# Nanobody variants against a transglutaminase family protein

The target was a transglutaminase family protein from Pseudomonadota.

Target sequence: MLAIRHETIYRYTAPLTYTIQQLRLTPRHDAHQHIKAWDITTGGRCHAFIDAYGNASHTLTVNGRHNEVRIVAQGLVDVAPLYCGRLPARESLSPLVFTVPTGLTEPTDAVRQFASQHLGTGARSGALMALADAIRGSVMYQSGATGVTTTATDALRLGYGVCQDHAHLFLACCHSQDIPARYVSGYIHAGDTDHAESHAWVDVWVDDVDFSGWVSIDVTHAQFTGAMHCRLAIGRDYDSAAPVRGVRHGGGTETLTVRVDVASA

Starting nanobody: QLQLVETGGGLVKPGGSLRLSCVVSGFTYSYYIMAWVRQAPGKELEWVSSINTDGTRKYYEDSVKGRFTISTDNAKNTLYLQMSSLKPEDTAVYYCARMDFDGDFKFYWGQGTQVTVSS

Co-folded model of the target and the binder:
């Protein structure tokens, strides 16, 4: 059982008249992951919908003069272990939807060369885990080294990044060889601490001897995901899977504060 | 001092009923979730039911839906589990658990109460 509290605060130096935020803050529900309690608290109106990737989503609107937007998602999620990261079947979308690169996952010549060095032929779990380990070794984890517009190629050339950059580089490598792969936003409970961060990883379509389907890989830790990973949203890259994404009109300078707490029982 | 104290366990025949109580003390008002969690002999913990702060959202494990009812009495700081149509597989130690989301962000546990369903 995981307890999660995710607080997002936007502050503005001048008043806004209108804010629209897209929220992907509802954990996915399937045979692997069950919501036991979940609440999203905002200062505005939320309209629920299901997006093109099957993510439970909301449009948040805030009307009237405001200089702060505060969003709290919190609750309990029961997450079962996975065998070698294998996800339950029953996807409505073809895996081929996830073979098309985005600007963030574009497989440049540098990415193709990196992918060819670490992937053999075929989409095997062992080769894909070796790719994850190679990415971790080539892109050192460093907070603040990159931004939300950093491409997979930028991260590879810089040699520093965060979980988002690791995921994008993995996707770019997979797309260079027509292997279906998708971005996952979620939470992780890290070790013996009571604190964990929001996290990002990948699902990849494998074709092993005894299994064909989605396998979930935490690229940053070079491991399959398990009972300590809570899934929020899937998408093609950060932009389609981000927990909070929006537009604003006015407000001057924006300051963003994010606090994520995860506890295990 | 933070305390959760379970009562109401015992021996009951199959098809019988029990009401578990958990008296909560030493907690401040905050956003929290209360739960009943059980452990059968040689098995892992199973999260049976949960309830949010204002009682508007209640959750049940599939194996107990329609047989168990979670509730609170905030005036008495008490959590309840009404169990009916009890089965031998419901035999376990039942724990009261609390998660304070606004406090130190930790799970708090009672000492447990034994429920035995046997003919």
């Amino acid at each position: 059982m995981l307890a999660i509290r995710h607080e997002t605060i936007y502050r503005y130096t001048a008043p806004l008249t209108y804010t629209i935020q897209q929220l992907r803050l509802t954990p996915r529900h399937d045979a692997h992951q069950h919501i036991k309690a979940w609440d999203i608290t905002t200062g505005g109106r939320c309209h629920a919908f299901i997006d093109a990737y099957g993510n439970a989503s909301h449009t948040l609107t805030v009307n009237g003069r405001h200089n702060e937007v505060r969003i709290v998602a919190q609750g309990l999620v029961d997450v079962a272990p996975l065998y070698c990261g294998r996800l339950p079947a029953r996807e409505s979308l073809s895996p081929l939807v996830f073979t098309v690169p985005t600007g963030l996952t574009e497989p440049t010549d540098a990415v193709r060369q990196f992918a060819s060095q670490h992937l053999g032929t075929g989409a095997r779990s062992g080769a894909l885990m070796a790719l994850a380990d190679a990415i971790r070794g080539s892109v050192m984890y460093q907070s603040g080294a990159t931004g939300v517009t950093t491409t997979a190629t930028d991260a590879l050339r810089l040699g520093y990044g965060v979980c988002q950059d690791h995921a994008h580089l993995f996707l770019a490598c997979c797309h260079s060889q027509d292997i279906p792969a998708r971005y996952v936003s979620g939470y992780i409970h890290a070790g013996d601490t009571d604190h964990a961060e929001s996290h990002a990883w990948v699902d990849v379509w494998v074709d092993d001897v005894d299994f064909s389907g989605w396998v979930s890989i935490d690229v940053t830790h070079a491991q399959f995901t398990g009972a300590m990973h809570c899934r929020l949203a899937i998408g093609r890259d950060y932009d389609s899977a981000a927990p909070v994404r929006g537009v604003r009109h006015g407000g001057g300078t924006e300051t963003l504060t994010v606090r994520v707490d995860v506890a295990s029982a | 001092q933070l305390q959760l104290v379970e009562t109401g366990g015992g021996l009951v025949k199959p098809g019988g009923s029990l009401r578990l109580s958990c008296v909560v003390s030493g907690f401040t008002y905050s956003y929290y979730i209360m739960a009943w969690v059980r452990q059968a002999p040689g098995k892992e913990l199973e999260w049976v039911s949960s309830i949010n702060t204002d009682g508007t959202r209640k959750y049940y494990e599939d194996s107990v839906k329609g047989r168990f009812t979670i509730s609170t009495d905030n005036a008495k700081n008490t959590l309840y589990l009404q169990m009916s149509s009890l089965k031998p597989e419901d035999t376990a130690v039942y724990y009261c658990a609390r998660m304070d989301f606004d406090g130190d962000f930790k799970f708090y546990w009672g000492q447990g109460t034994q429920v035995t369903v046997s003919s």

The site lay mostly on β-strands. Target residues A3, A37, G75, L76 and A263 offered a largely nonpolar surface, accompanied by polar Q74 and charged R5, K36 and D39. Numbering runs sequentially along each chain, without an antibody scheme. All structures and binding changes were computed from modelled interfaces, and none was measured.

## The CDR3 phenylalanines

Candidate 1 carried F101L/F107V in CDR3 and was a far poorer predicted binder than the start. Binder F101 had rested on target A3, I4, R5, Q74 and G75, while F107 covered A3, L76 and the target's C-terminus. The variant could not be placed reliably, but smaller aliphatic side chains probably covered less of this surface.

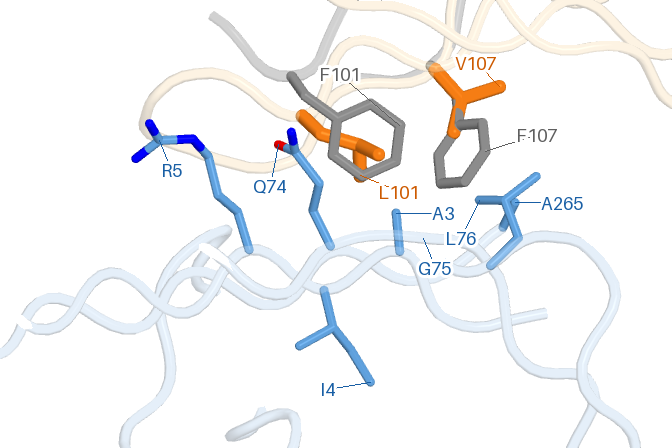
F101L/F107V overlaid on the earlier pose, with old side chains gray, new ones orange and target residues, including A3, R5 and L76, blue. Dashes in these pictures mark polar contacts in a single prediction; only those that persist from model to model count as bonds in the text.

With F101L/F105L in candidate 2, the modelled interaction got weaker. Binder F105 had spanned target strand segments A3–R5 and D261–A263, a reach that leucine may lack, although no dependable pose emerged. The loss was milder than in candidate 1, suggesting that F105L cost less than F107V alongside L101.

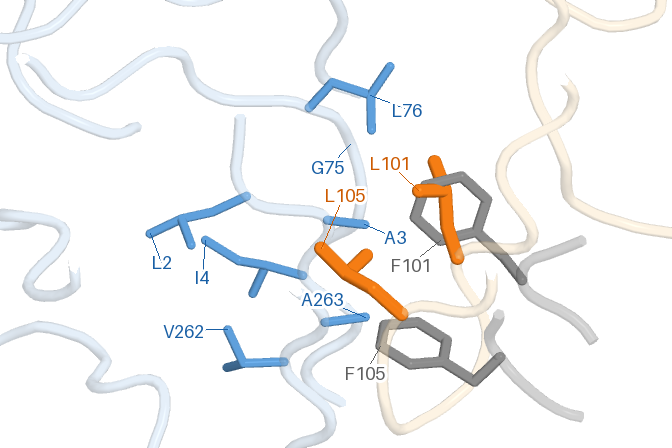
F101L/F105L on the earlier pose, near target A3, I4, G75 and A263.

## CDR1 and its neighbours on the strands

Candidate 3, I33Y, was predicted to be strongly deleterious. Binder I33 in CDR1 had sat against target A37, G75 and L76. The tyrosine's position was uncertain, but its larger, hydroxyl-bearing ring may not have fitted that nonpolar space.

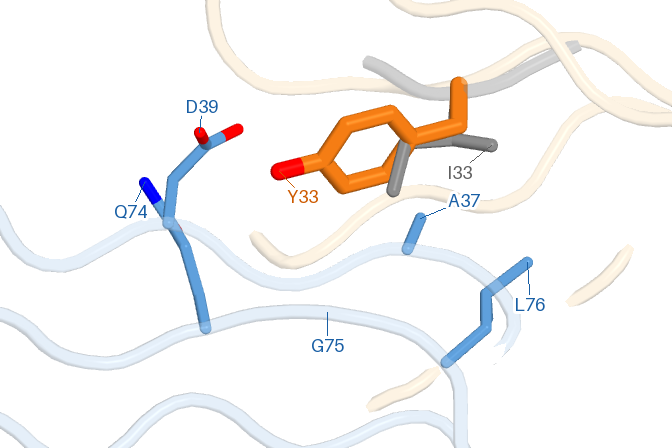
I33Y on the earlier pose, beside target A37, G75 and L76.

Candidate 4 combined I33Y/F101L, and predicted binding was much weaker than for the start. Both original side chains had met target G75, and their replacements gave no trustworthy geometry. Since I33Y alone caused a large loss, the contribution of F101L remained unclear.

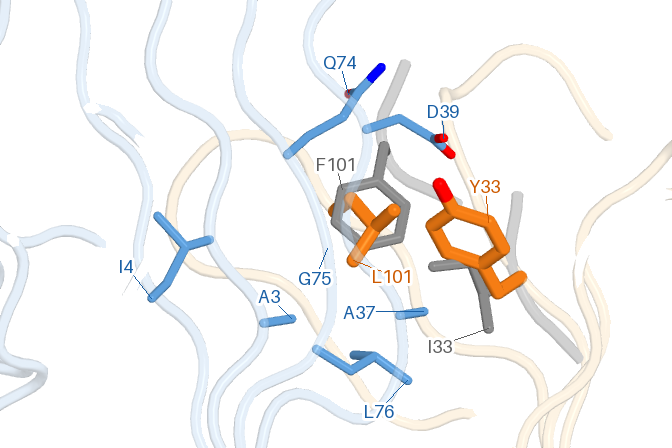
I33Y/F101L superimposed on the earlier pose, with target A3, A37, Q74 and G75.

Y31T/Y59D, candidate 5, was expected to reduce affinity sharply. Binder Y31 in CDR1 had hydrogen-bonded to target D39 and leaned on Q74, while Y59 in CDR2 lay against target K36 and A37. New contacts could not be assigned. Losing two broad rings plausibly cost packing, but neither swap was isolated.

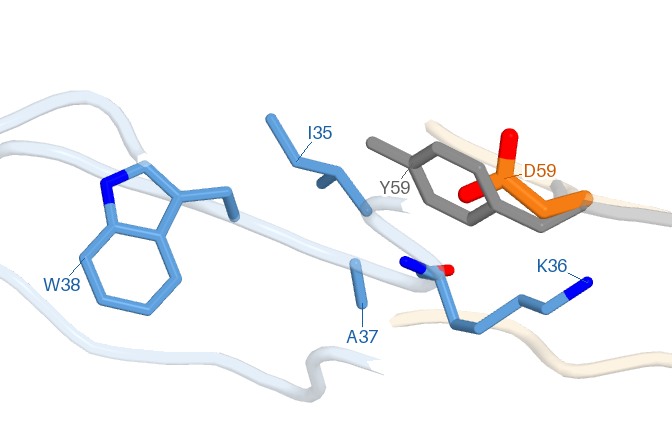
Y59D on the earlier pose, alongside target I35, K36, A37 and W38.

The single CDR3 swap M99L made candidate 6 a far poorer predicted binder. Binder M99 had touched target A3, and the variant had no reliable pose. Branched leucine is less adaptable than methionine and may have fitted poorly in this background, but the old contact did not explain so large a loss.

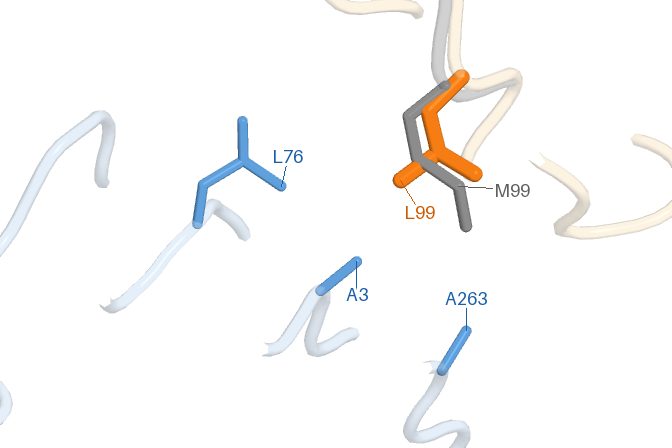
M99L with target A3, L76 and A263.

In candidate 7, Y31L made the modelled interaction much weaker. Leucine could not reproduce the tyrosine's hydrogen bond to target D39, and its placement was unresolved. A polar group at binder position 31 may therefore have mattered in the starting interface.

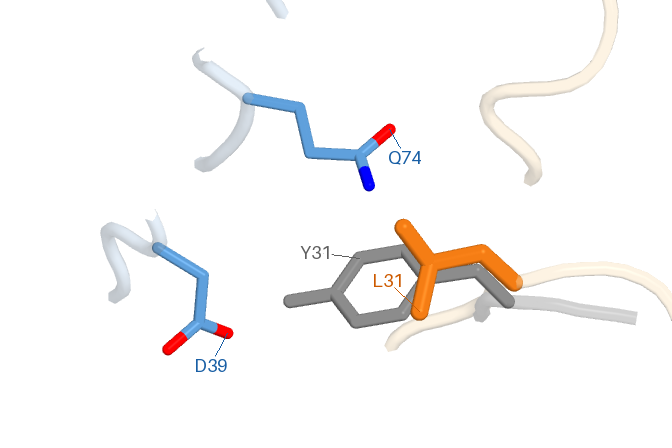
Y31L laid onto the earlier pose, near target D39 and Q74.

## Around target R5 and D39

Candidate 8, F101R/F105L, was predicted to be highly deleterious. It differed from candidate 2 only at binder position 101, so arginine appeared less suitable there than leucine. No convincing pose was obtained, but a positive charge on a mostly nonpolar patch beside target R5 was a plausible liability.

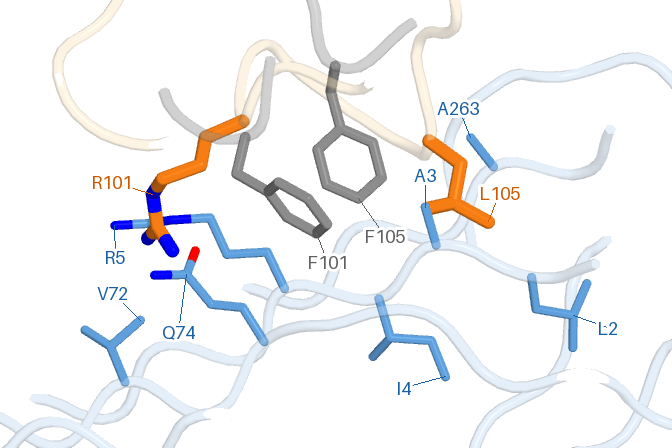
F101R/F105L on the earlier pose, among target A3, R5, Q74 and A263.

For Y31D/D102Y, candidate 9, predicted binding was far weaker, leaving the start as the best design so far. D102Y removed the CDR3 carboxylate that had paired with target R5, while Y31D put a negative charge where the binder had met target D39. Either could have hurt, and the new arrangement was uncertain.

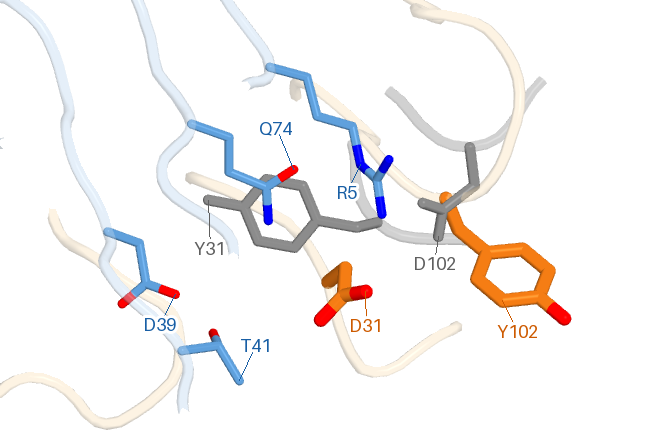
Y31D/D102Y with target R5, D39, T41 and Q74.

Candidate 10 carried R57Q/M99L and was a better predicted binder. In CDR2, R57 had formed a salt bridge with target D39, whereas Q57 lay against A37 and hydrogen-bonded to the W38 backbone. Binder L99 kept the contact with target A3. Elsewhere, binder Y31 lost its hydrogen bond to D39, I33 its contact with G75, and E61 its salt bridge to K36.

Because M99L alone had fared badly, the comparison pointed to R57Q. Its shorter, neutral amide may have suited the target strand's backbone and let the binder settle in a way that accommodated L99. Both swaps were carried forward.

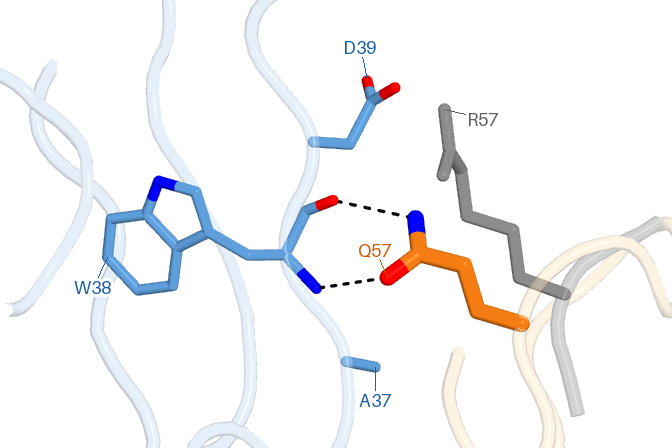
R57Q beside target A37, W38 and D39.

## CDR1 and CDR3 around target Q74 and L76

Adding Y31N/F107Y in candidate 11 made the modelled interaction stronger. Binder Y31 had rested on target Q74, whereas N31 only grazed T41 and Q74. Likewise, Y107 just brushed target A3, L76 and A265, where F107 had packed more fully.

The pose shifted. Binder I33 gained contact with target W38 and D39, and S50 gained a hydrogen bond to the K36 backbone. Binder Q57 and Y59 lost their hydrogen bonds to W38 and K36, respectively, and L99 no longer packed against A3. The benefit may have come from this repositioning, with neither swap separately creditable. This became the best design so far.

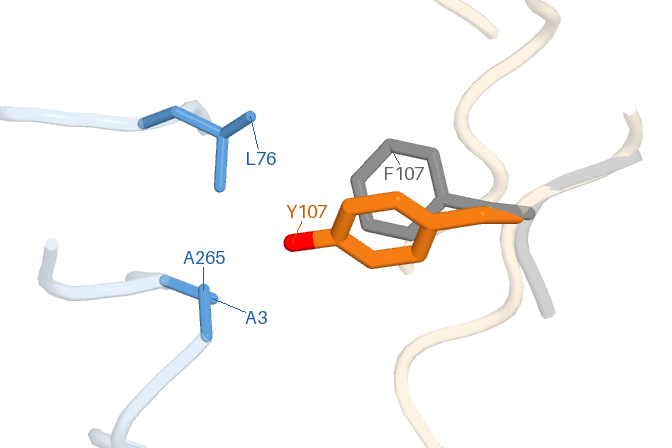
F107Y near target A3, L76 and A265, with the old binder laid onto the new pose.

Candidate 12, F101L/Y107L, was expected to reduce affinity greatly relative to candidate 11. Binder F101 had covered target R5 and Q74–L76, while Y107 made only light contact. The variant could not be positioned with confidence. Every candidate lacking F101 had lost ground, consistent with a need for its flat ring, although that position was never changed alone.

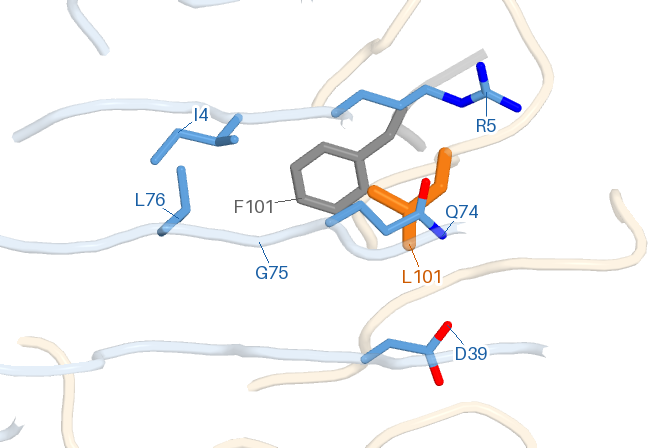
F101L on the earlier pose, with target R5, Q74, G75 and L76.

Y29I in CDR1, candidate 13, was predicted to be beneficial and was kept. Neither side chain made steady contact with the target, so the effect was probably indirect, perhaps through loop shape. Binder T53 gained side-chain and backbone hydrogen bonds to target D39. Binder I33 traded contacts with target A37 and W38 for Q74, and L99 loosened against L76.

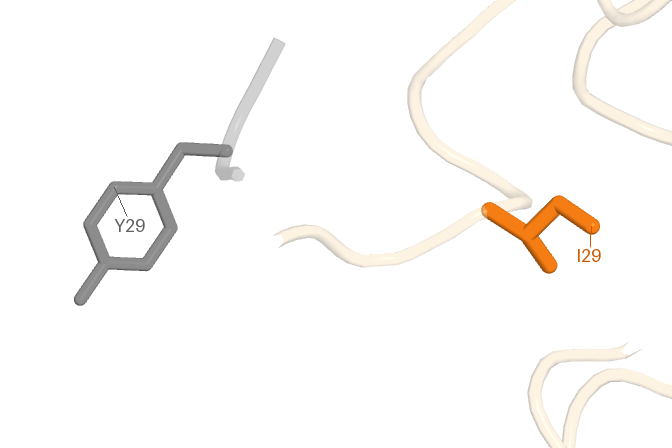
Y29I with the old binder laid onto the new pose and no target residue close enough to draw.

## CDR2 and the base of CDR3

With D54E/L99F, candidate 14 was a poorer predicted binder than the best design so far. Binder E54, like D54, only skimmed target D39. F99 sat against target L76, where L99 had lightly touched A37 and L76. Framework W47 exchanged target M1 for K36, and binder F105 gained I4, but binder N52 lost its hydrogen bond to D39. That loss may have outweighed the added packing, though the two swaps were not separated.

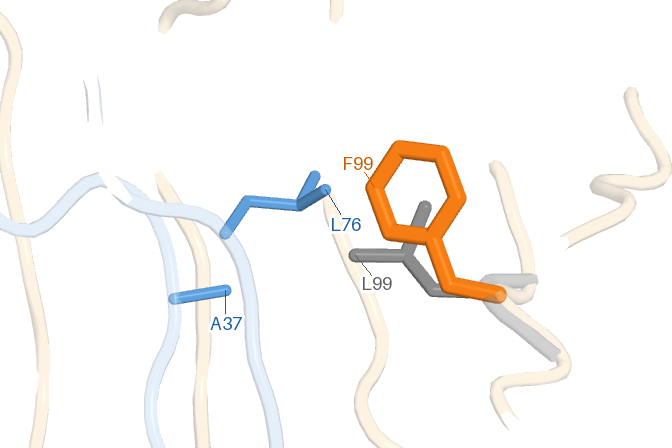
L99F with target A37 and L76.

## The whole interface

Candidate 13 was the best overall, carrying Y29I/Y31N/R57Q/M99L/F107Y. It was a far better predicted binder than the start, with a confidently modelled interface.

Final sequence: QLQLVETGGGLVKPGGSLRLSCVVSGFTISNYIMAWVRQAPGKELEWVSSINTDGTQKYYEDSVKGRFTISTDNAKNTLYLQMSSLKPEDTAVYYCARLDFDGDFKYYWGQGTQVTVSS

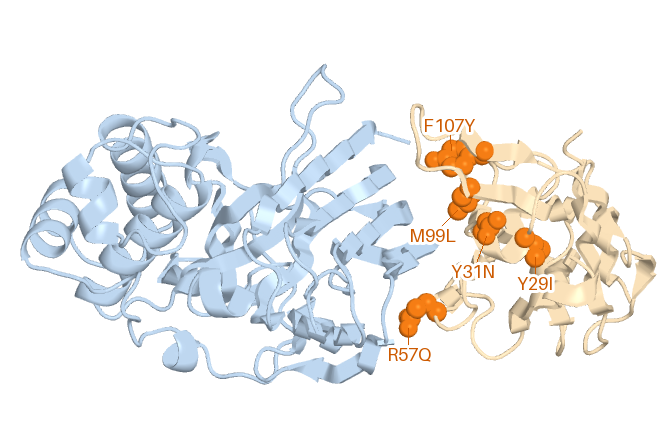
The final complex, with the target pale blue, the binder pale orange and side chains that differ from the start as orange spheres.

The predictions favored aromatic CDR3 side chains over the target's nonpolar strand surface: F101 on A3, R5 and Q74–L76, F105 on A3, D261 and A263, and Y107 on L76. Beside them, acidic binder D102 paired with target R5. The evidence for these preferences came from paired swaps.

On the neighbouring strand, the favored design used small polar CDR2 residues, with S50 hydrogen-bonding to the target's K36 backbone and N52 and T53 to D39. Binder Y59 covered target I35–W38, I33 met D39 and Q74, and W47 lay on M1 and L76. Isoleucine was preferred over tyrosine at binder positions 29 and 33, and glutamine over arginine at 57 when 99 was leucine.

The predictions argued against shrinking the CDR3 rings, placing a positive charge at 101 or giving up hydrogen bonds between CDR2 and target D39. Outcomes at binder positions 31 and 99 varied with the substitution and its companions, so those positions were best judged as part of the whole interface.